Q: How does an antibody grip a mostly greasy patch of strands and loops while also satisfying the glutamate, histidine and backbone groups within it? That is the problem at this site on a DUF192 domain-containing protein.

The target sequence is: MFRRSVPDGYALVFPFDGADTQWLHMLFVPFAIDALWLVDGEVRKRKRLAPFVGLGRGRADTVVELPAGAADGVSVGDEVRLVE

The starting Fv, with heavy chain (HC) and light chain (LC), is: VH: QVQLQESGPGLVKPSETLSLTCTVSGGSMNSRYILWGWIRQPPGKGLEWIGSISSSGLAMYNPSLKSRVTISVDTSKNQFSLKMNSMTAADTAVYYCARIYLFRSPSSGGHYDLYFDYWGQGTLVTVSS VL: QSALTQPPSVSGAPGQRVAISCTGSSASIEGRYSVHWYQQLPRTAPKLLIYGSNKRPSGVPDRFSGSQSGTSASLVITGLQPEDEADYFCQSADVIRGRLVFGTGTKVTVL

Backbone model:
């Protein structure tokens, strides 16, 4: 098990009630992001979303959005938590 | 309290290029969830989004105007600008600059919502021969 | 053409309730773009009134409320005041054409 800490304010964190399919798209967004779909703190999907055209989906109870490149070392199965 | 102020000529001849500048005060332009936009309103009519730009210079335009519009930004001067080529009488309008806030919708189908939270006072541009 | 249709005008006496509809095809992956509302007083710039379908910015009285269902949204003004006489515009996004769009506008007259 691999653990990663993400500083508060560096990422957008979107918790949901339970795990379900969560879609992200980048229409109107003029920068790239790295997206993580988490279930119980475990990364279930990682994808780079391009400006304007990026699209992704995954099962998640939490979605984390990071600056592009910030998730380069993150793998599916890693444990991620917000560090305050 | 962010404030925006349009500046530029109020009169443009047909076929010439409009050039407007928006000066931003009371805050930094350098935030990734903020875009800078141009909107116009012909007298007595509705509002039309022209385009928007990030502080890093990546712009998006209304497809109906894209072929003749350029938006640029100079964060060192806290300014962004509009150039619109080939002006005609139909382009007579009040031109507004505005700040656009990117807001992540918490509903399923995750996207960034966009709304205009601060507006300049507007400047009338008349296209007349 | 605008993708968002509003009635051209509505009117009410002081203290009454008026509602402004905003109807259109908000084509998106699942039609989930919010509708935002702006008040434009005579000879002034628009001002944000409602965002995220139903949220009021600080300083907007609670007599203004918004709601949204599917491709239709509504702005409601209760306890109508003379200073509410203005043009009101909804705004959302057109995913198919890749543009931000404003509604056709509604003039509110206070009788």
């Amino acid at each position: 098990m691999f653990r990663r800490s993400v500083p508060d304010g560096y990422a957008l964190v979107f918790p949901f009630d339970g795990a379900d399919t969560q879609w992200l798209h980048m229409l109107f967004v003029p920068f790239a992001i790295d997206a993580l779909w988490l279930v119980d703190g475990e990364v279930r999907k990682r994808k780079r979303l391009a400006p304007f055209v990026g699209l992704g989906r995954g099962r998640a109870d939490t979605v984390v959005e990071l600056p592009a490149g910030a998730a380069d070392g993150v793998s599916v199965g890693d444990e991620v938590r917000l560090v305050e | 309290q962010v404030q925006l102020q349009e500046s530029g000529p109020g009169l443009v001849k047909p076929s010439e290029t409009l050039s407007l500048t928006c000066t931003v005060s009371g805050g930094s332009m350098n935030s990734r969830y903020i875009l800078w936009g141009w909107i116009r309103q012909p007298p007595g009519k509705g509002l039309e989004w022209i385009g928007s730009i990030s502080s890093s210079g990546l712009a998006m335009y209304n497809p109906s105007l894209k072929s003749r519009v350029t938006i640029s930004v100079d964060t060192s001067k806290n300014q962004f600008s509009l150039k619109m080529n080939s002006m005609t009488a139909a382009d007579t309008a009040v031109y507004y600059c505005a700040r656009i806030y990117l807001f992540r919708s918490p509903s399923s189908g995750g996207h960034y919502d966009l709304y205009f939270d601060y507006w300049g006072q507007g400047t009338l541009v008349t296209v007349s021969s | 053409q605008s993708a968002l249709t509003q009635p051209p005008s509505v009117s009410g006496a002081p203290g009454q309730r008026v509602a402004i509809s905003c109807t259109g095809s908000s084509a998106s992956i699942e039609g989930r773009y919010s509708v935002h509302w702006y008040q434009q007083l005579p000879r002034t710039a628009p001002k944000l009134l409602i965002y995220g379908s139903n949220k009021r910015p600080s300083g907007v009285p609670d007599r203004f409320s918004g709601s949204q269902s599917g491709t239709s949204a509504s702005l409601v003004i209760t306890g109508l005041q003379p200073e509410d006489e203005a043009d009101y515009f909804c705004q959302s996004a057109d995913v198919i054409r890749g543009r931000l769009v404003f509604g056709t506008g509604t003039k509110v007259t206070v009788l």

A: Nonpolar side chains need close packing, and polar groups that lose water need new partners. All structures and binding changes here are computed predictions, not measurements. Numbering runs sequentially along each chain, and each round is compared with the incumbent, the best design so far.

Q: What does HC Y33F + Y112K do?

A: The pair is expected to hurt. HC Y33 in CDR-H1 rests on target L12 and F31, while HC Y112 in CDR-H3 packs against target L12 and V29 and hydrogen-bonds to E65. Lysine might pair with that glutamate but lacks the ring's broad surface. The variant has no reliable pose, so this is inference.

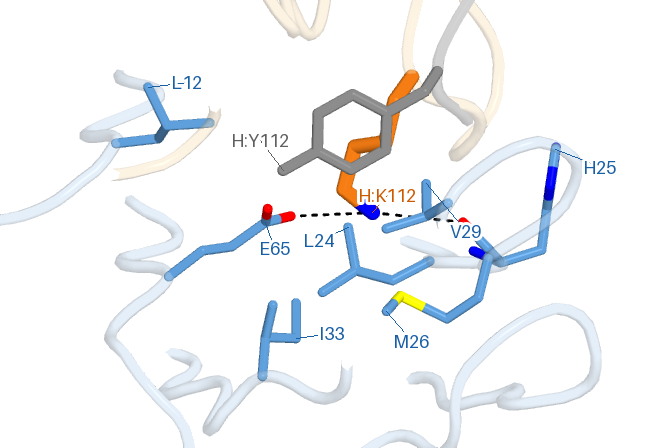
HC Y112K is shown near target L12, V29 and E65, with the old side chain gray, the new one orange and target residues blue. Throughout, dashed lines are the polar contacts of just the one model drawn; the text goes by what most predictions agree on, which may be fewer bonds.

Q: And HC L58R + M60S + L114Q?

A: These are predicted to diminish binding sharply. In CDR-H2, HC L58 covers target P30, P51 and F52, and HC M60 covers target F28 and F52. HC L114 also meets target F28. No dependable pose emerges, but polar replacements plausibly suit this oily surface poorly.

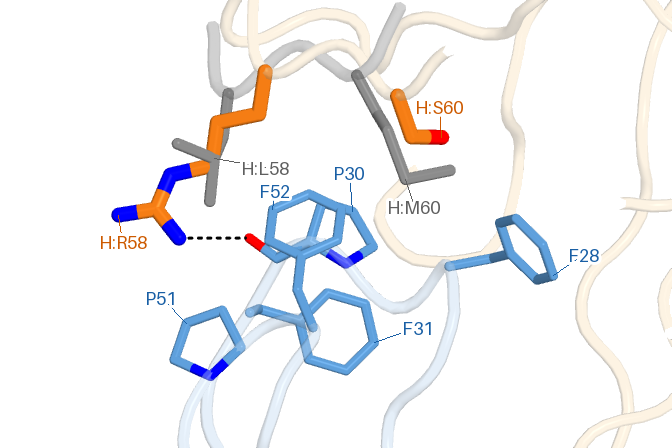
HC L58R + M60S is shown with target F28, P30, P51 and F52.

Q: How about HC R104E + LC V95T?

A: That is computed to be unfavorable. HC R104 in CDR-H3 lies against target F14 and L24 and forms a salt bridge with E65, while LC V95 touches target L27. The new pose is uncertain, though facing one carboxylate with another probably causes repulsion.

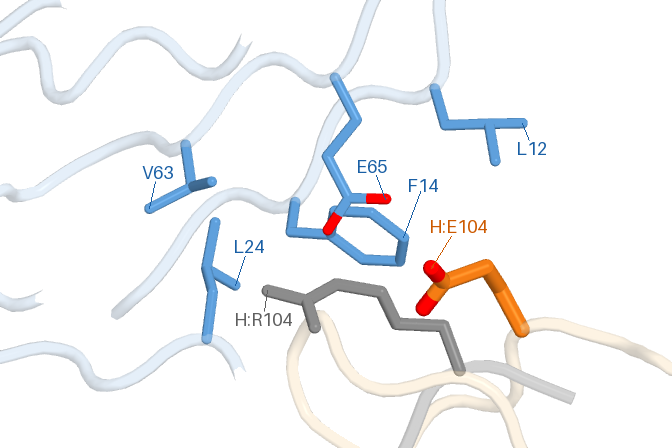
HC R104E is shown with target F14, L24 and E65.

Q: What about HC Y112K with LC A93N + V95L?

A: This set is expected to hurt badly. The HC tyrosine is again removed, while in CDR-L3 a polar amide replaces the alanine against target F28 and a larger side chain replaces the valine at target L27. Without a trustworthy pose, the blame cannot be divided.

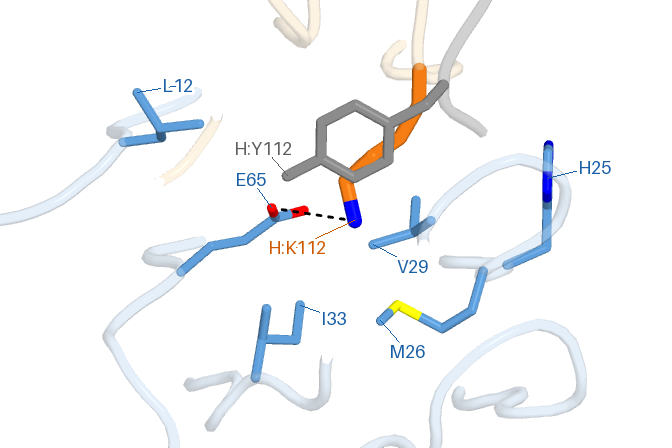
HC Y112K is shown with target L12, V29 and E65.

Q: What comes of HC L35R + G109A?

A: The result is computed to be strongly unfavorable. HC L35 sits on target P30, and HC G109 only grazes target W23. The variant cannot be placed confidently, but a long, charged arginine seems a poor match for the proline's nonpolar ring.

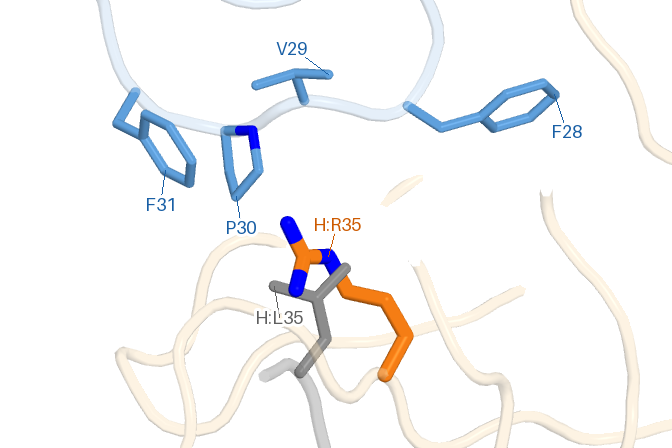
HC L35R is shown with target V29, P30 and F31.

Q: And HC L35A + Y112D?

A: They are predicted to diminish binding. Alanine offers target P30 less surface, and aspartate trades a ring and hydrogen-bond donor for negative charge near target E65. Either could matter, and the pose is unresolved.

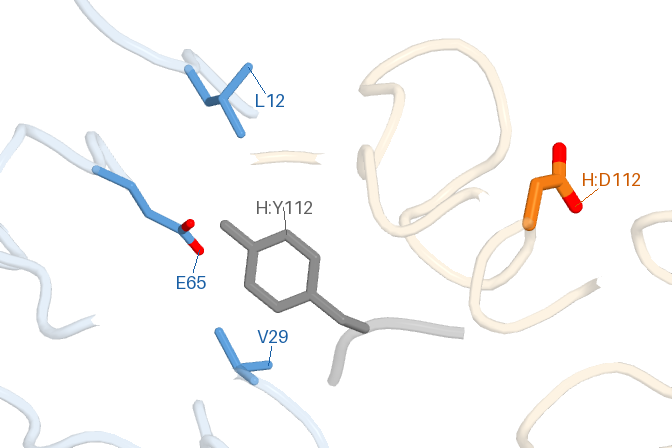
HC Y112D, with the variant laid onto the earlier design's pose, is shown with target L12, V29 and E65.

Q: How does HC S54T + L102F fare?

A: It is expected to hurt. HC S54 lies against target P30, and HC L102 in CDR-H3 against target F31. Both replacements add bulk, so crowding is possible, but no reliable structure confirms it.

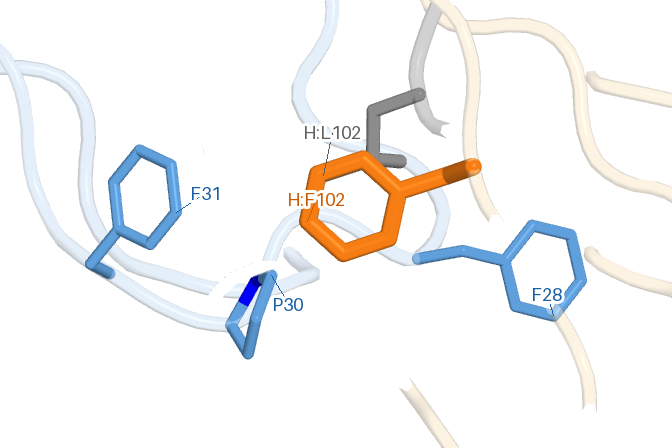
HC L102F is shown with target F28, P30 and F31.

Q: What about HC Y33F + H111G?

A: This is predicted to boost binding, and becomes the incumbent. HC F33 keeps the packing on target L12 and F31. Where HC H111 leaned on target H25, the glycine hydrogen-bonds to it through its backbone, although HC Y112 loses touch with target L12. Glycine's flexibility may let the loop settle, but neither mutation is tested alone.

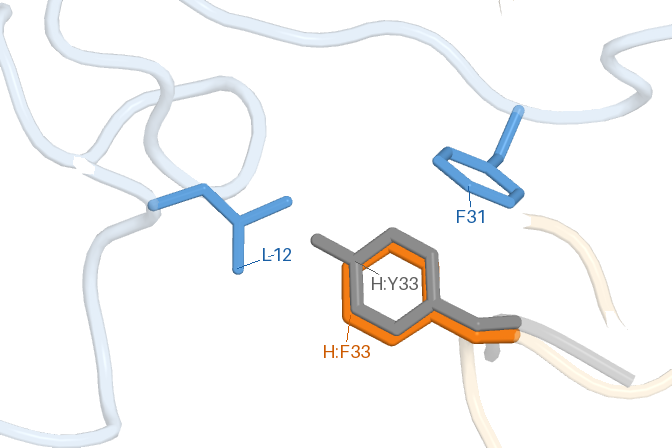
HC Y33F is shown with target L12 and F31.

Q: And HC R32K + G110N?

A: Together they are computed to be highly unfavorable. HC R32 packs on target F31 and P67 and hydrogen-bonds to the Y10 backbone. HC G110 pairs backbone to backbone with target H25, perhaps in a shape that larger residues adopt less easily. The variant's pose is too uncertain to tell.

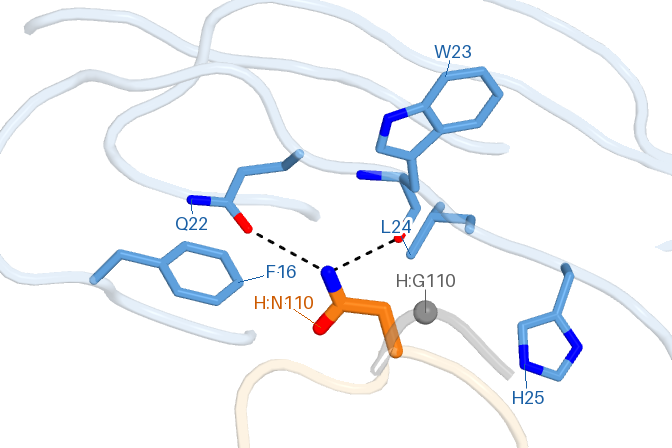
HC G110N is shown with target W23, L24 and H25.

Q: What happens with HC R32T + I34R + LC E30G?

A: The combination is expected to help, and is carried forward. HC T32 gives up the bond to target Y10 but retains F31 and P67. Neither HC 34 nor LC 30 touches the target steadily, before or after. HC F33 gains target I33, E65 and L66, while LC L100 slips off target F28. CDR-H1 may be seating the phenyl ring more deeply, though no single mutation can take credit.

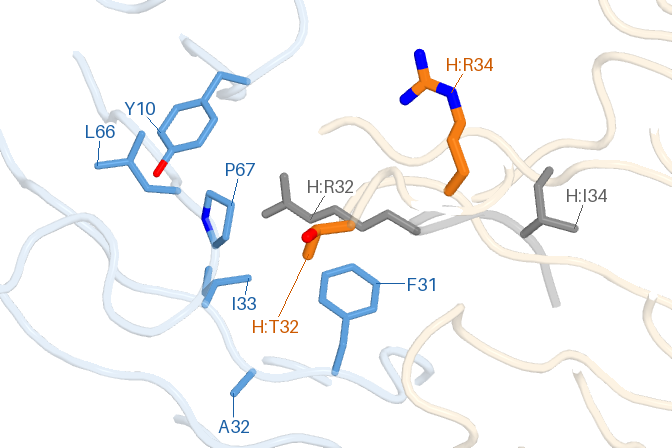
HC R32T + I34R is shown with target Y10, F31, L66 and P67.

Q: And HC T32Y + L102Y?

A: These are predicted to diminish binding greatly. HC Y32 keeps target P67 but exchanges F31 for Y10. HC Y102 keeps target F31, exchanges V29 for L12 and hydrogen-bonds to E65. HC Y112 gains packing on target E65 but loses L12, which it had regained. The added ring may compete with HC Y112 for space.

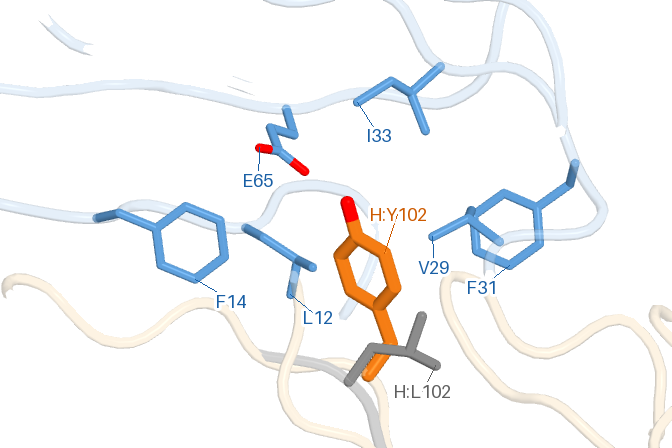
HC L102Y is shown with target L12, V29, F31 and E65.

Q: What does HC G109S + LC G98P do?

A: It is computed to be about neutral, so the incumbent stays. The glycines only brush target H25 and F28, respectively. HC S109 makes a backbone hydrogen bond to the histidine, and LC P98 packs on the phenylalanine. Added contacts evidently need not bring a predicted gain.

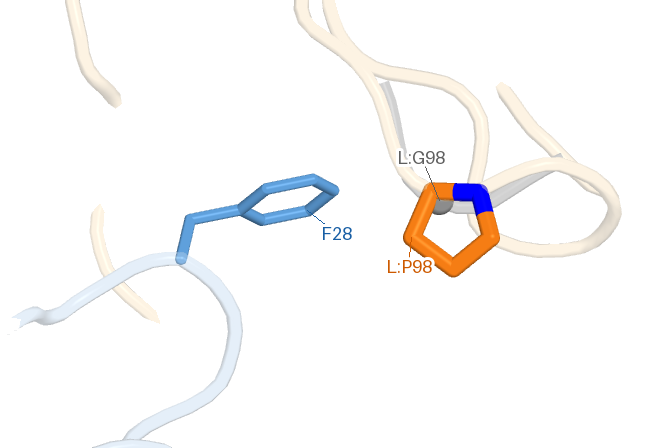
LC G98P is shown with target F28.

Q: How about HC F33Y + M60D?

A: That is expected to hurt. HC Y33 hydrogen-bonds to the backbone of target E65 and L66 and touches A11, but loses packing on Y10, I33 and E65. HC D60 keeps target F52 and loses F28, which LC L100 picks up. HC T32 leaves target P67, and HC Y112 leaves target L12. The new bonds may not repay the lost packing.

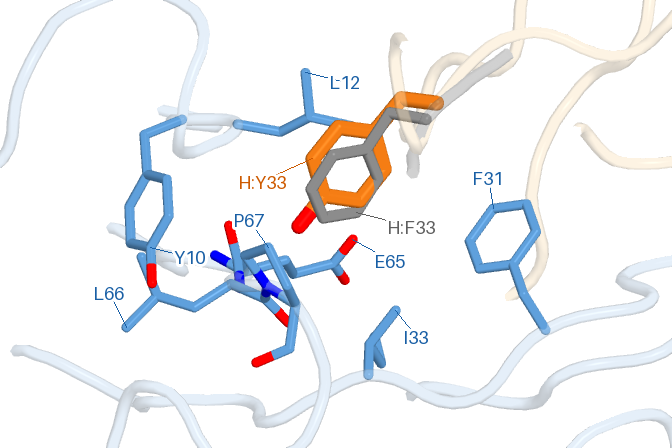
HC F33Y is shown with target Y10, I33, E65 and L66.

Q: And HC F33Y + G110R?

A: This is computed to be very unfavorable. The tyrosine makes the same hydrogen bonds, but its packing shrinks to target L12 and F31. HC R110 preserves the backbone pairing with target H25 and adds another bond to it. The hydroxyl may hold the ring out of its niche, though an unseen cost of losing glycine is also possible.

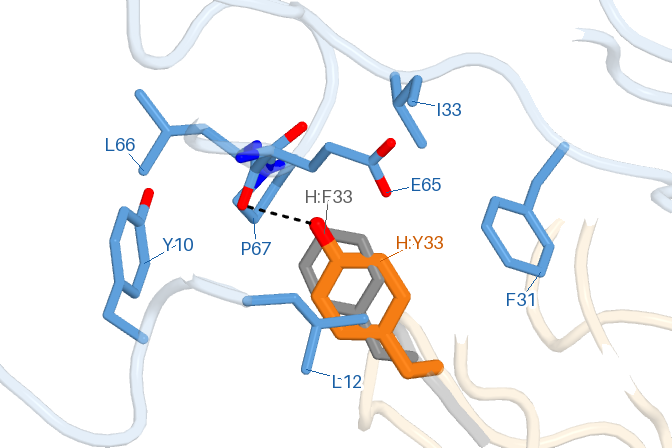
HC F33Y is shown with target L12, F31, E65 and L66.

Q: What about HC S31M + LC L100R?

A: The pair is predicted to boost binding, and takes over as incumbent. HC M31 reaches target G9, where serine had no steady contact. LC R100, like the leucine, merely skims target F28. HC M60 gains target P30 and HC Y112 gains target F31, while HC L102 loses target V29, and HC L114 and LC Y33 lose target F28. Methionine's reach may contribute, but the whole interface adjusts.

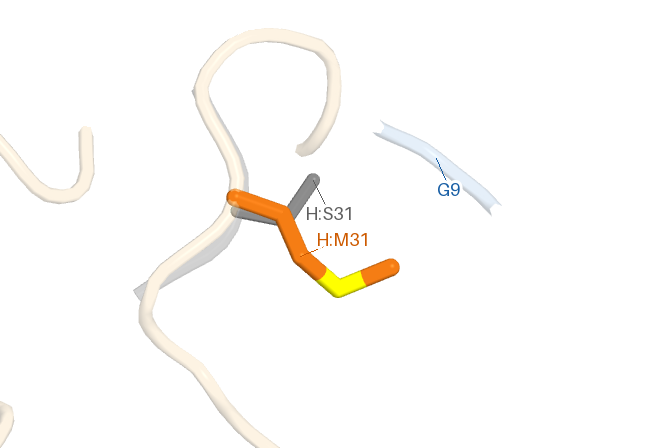
HC S31M is shown with target G9.

Q: And HC F33R + L35I + L58I?

A: They are expected to hurt severely. Both isoleucines keep the leucines' contacts. HC R33, however, holds only target L12 and F31, losing Y10, A11, I33, E65 and L66, and HC T32 and Y112 both leave target F31. A flexible, charged side chain probably fills this niche poorly.

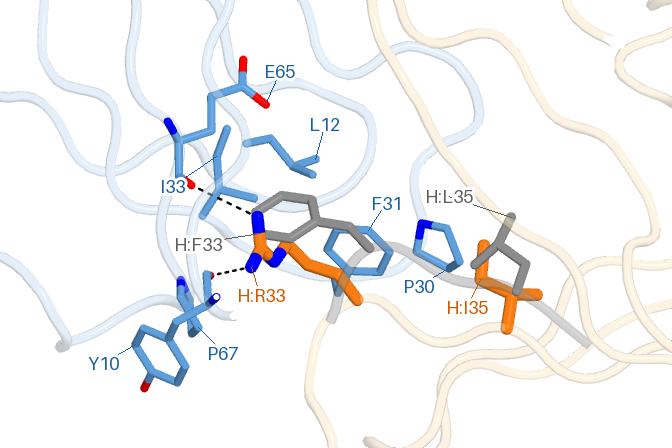
HC F33R + L35I is shown with target L12, P30, F31 and I33.

Q: What comes of HC L102V + Y112K?

A: It is computed to be unfavorable. HC V102 still touches target F31. HC K112 forms a salt bridge with target E65 and keeps V29, but loses L12 and F31, while HC R104 loses a hydrogen bond to the target H25 backbone. Charge pairing seems not to replace the ring, consistent with the earlier lysine variants.

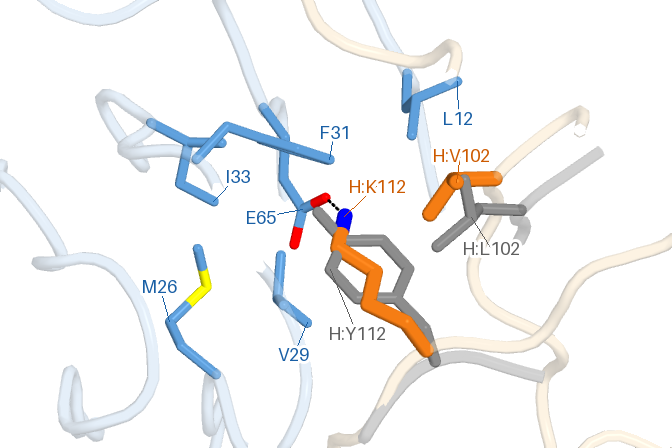
HC L102V + Y112K is shown with target L12, V29, F31 and E65.

Q: And HC F33H + L35Y?

A: These are predicted to diminish binding substantially. HC H33 hydrogen-bonds to target E65 but loses Y10, A11, I33 and L66. HC Y35 keeps target P30, yet it leaves target F31, as do HC T32 and Y112. The smaller polar ring and its bulkier neighbor may both disturb the packing.

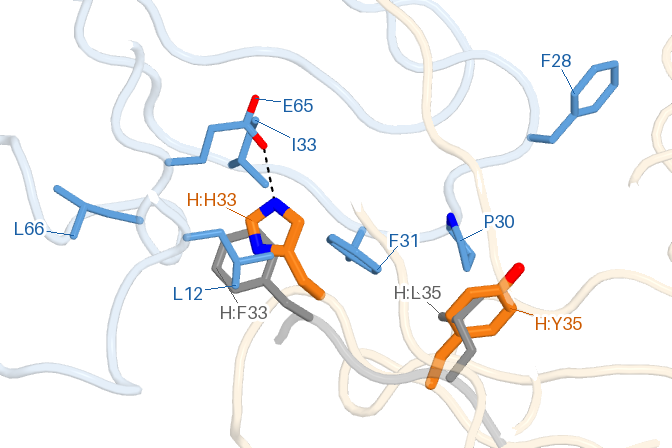
HC F33H + L35Y is shown with target L12, P30, F31 and E65.

Q: Which design is best overall?

A: The incumbent carrying HC S31M + R32T + Y33F + I34R + H111G and LC E30G + L100R. It is predicted to bind far better than the start, with moderate confidence in its interface.

Its sequence is: VH: QVQLQESGPGLVKPSETLSLTCTVSGGSMNMTFRLWGWIRQPPGKGLEWIGSISSSGLAMYNPSLKSRVTISVDTSKNQFSLKMNSMTAADTAVYYCARIYLFRSPSSGGGYDLYFDYWGQGTLVTVSS VL: QSALTQPPSVSGAPGQRVAISCTGSSASIGGRYSVHWYQQLPRTAPKLLIYGSNKRPSGVPDRFSGSQSGTSASLVITGLQPEDEADYFCQSADVIRGRRVFGTGTKVTVL

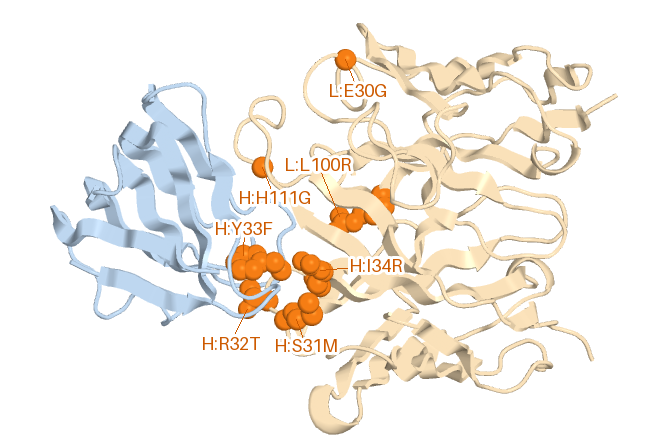
The final complex is shown with the target pale blue, the binder pale orange and side chains that differ from the start as orange spheres.

Q: What does this target want from a binder?

A: The predictions favor a heavy-chain grip around target P30 and F31, though mutations come in groups, so individual preferences are inferred. HC 33 suits phenylalanine, nestled among target Y10, L12, F31, I33 and L66, with compact HC T32 and far-reaching HC M31 alongside. HC L35, L58, M60 and L102, with small S54, cover the oily surface spanning target F28, P30, F31 and F52.

Target E65 is best served by HC R104 and Y112, which combine polar bonds with packing, and target H25 by the backbones of HC G110 and G111. The light chain contributes little directly, mainly LC V95 on target F28.

The predictions argue against negative charge near target E65, polar or charged replacements on the oily surface, aromatic bulk at HC 35 or 102, and trading close ring packing for an extra hydrogen bond or salt bridge.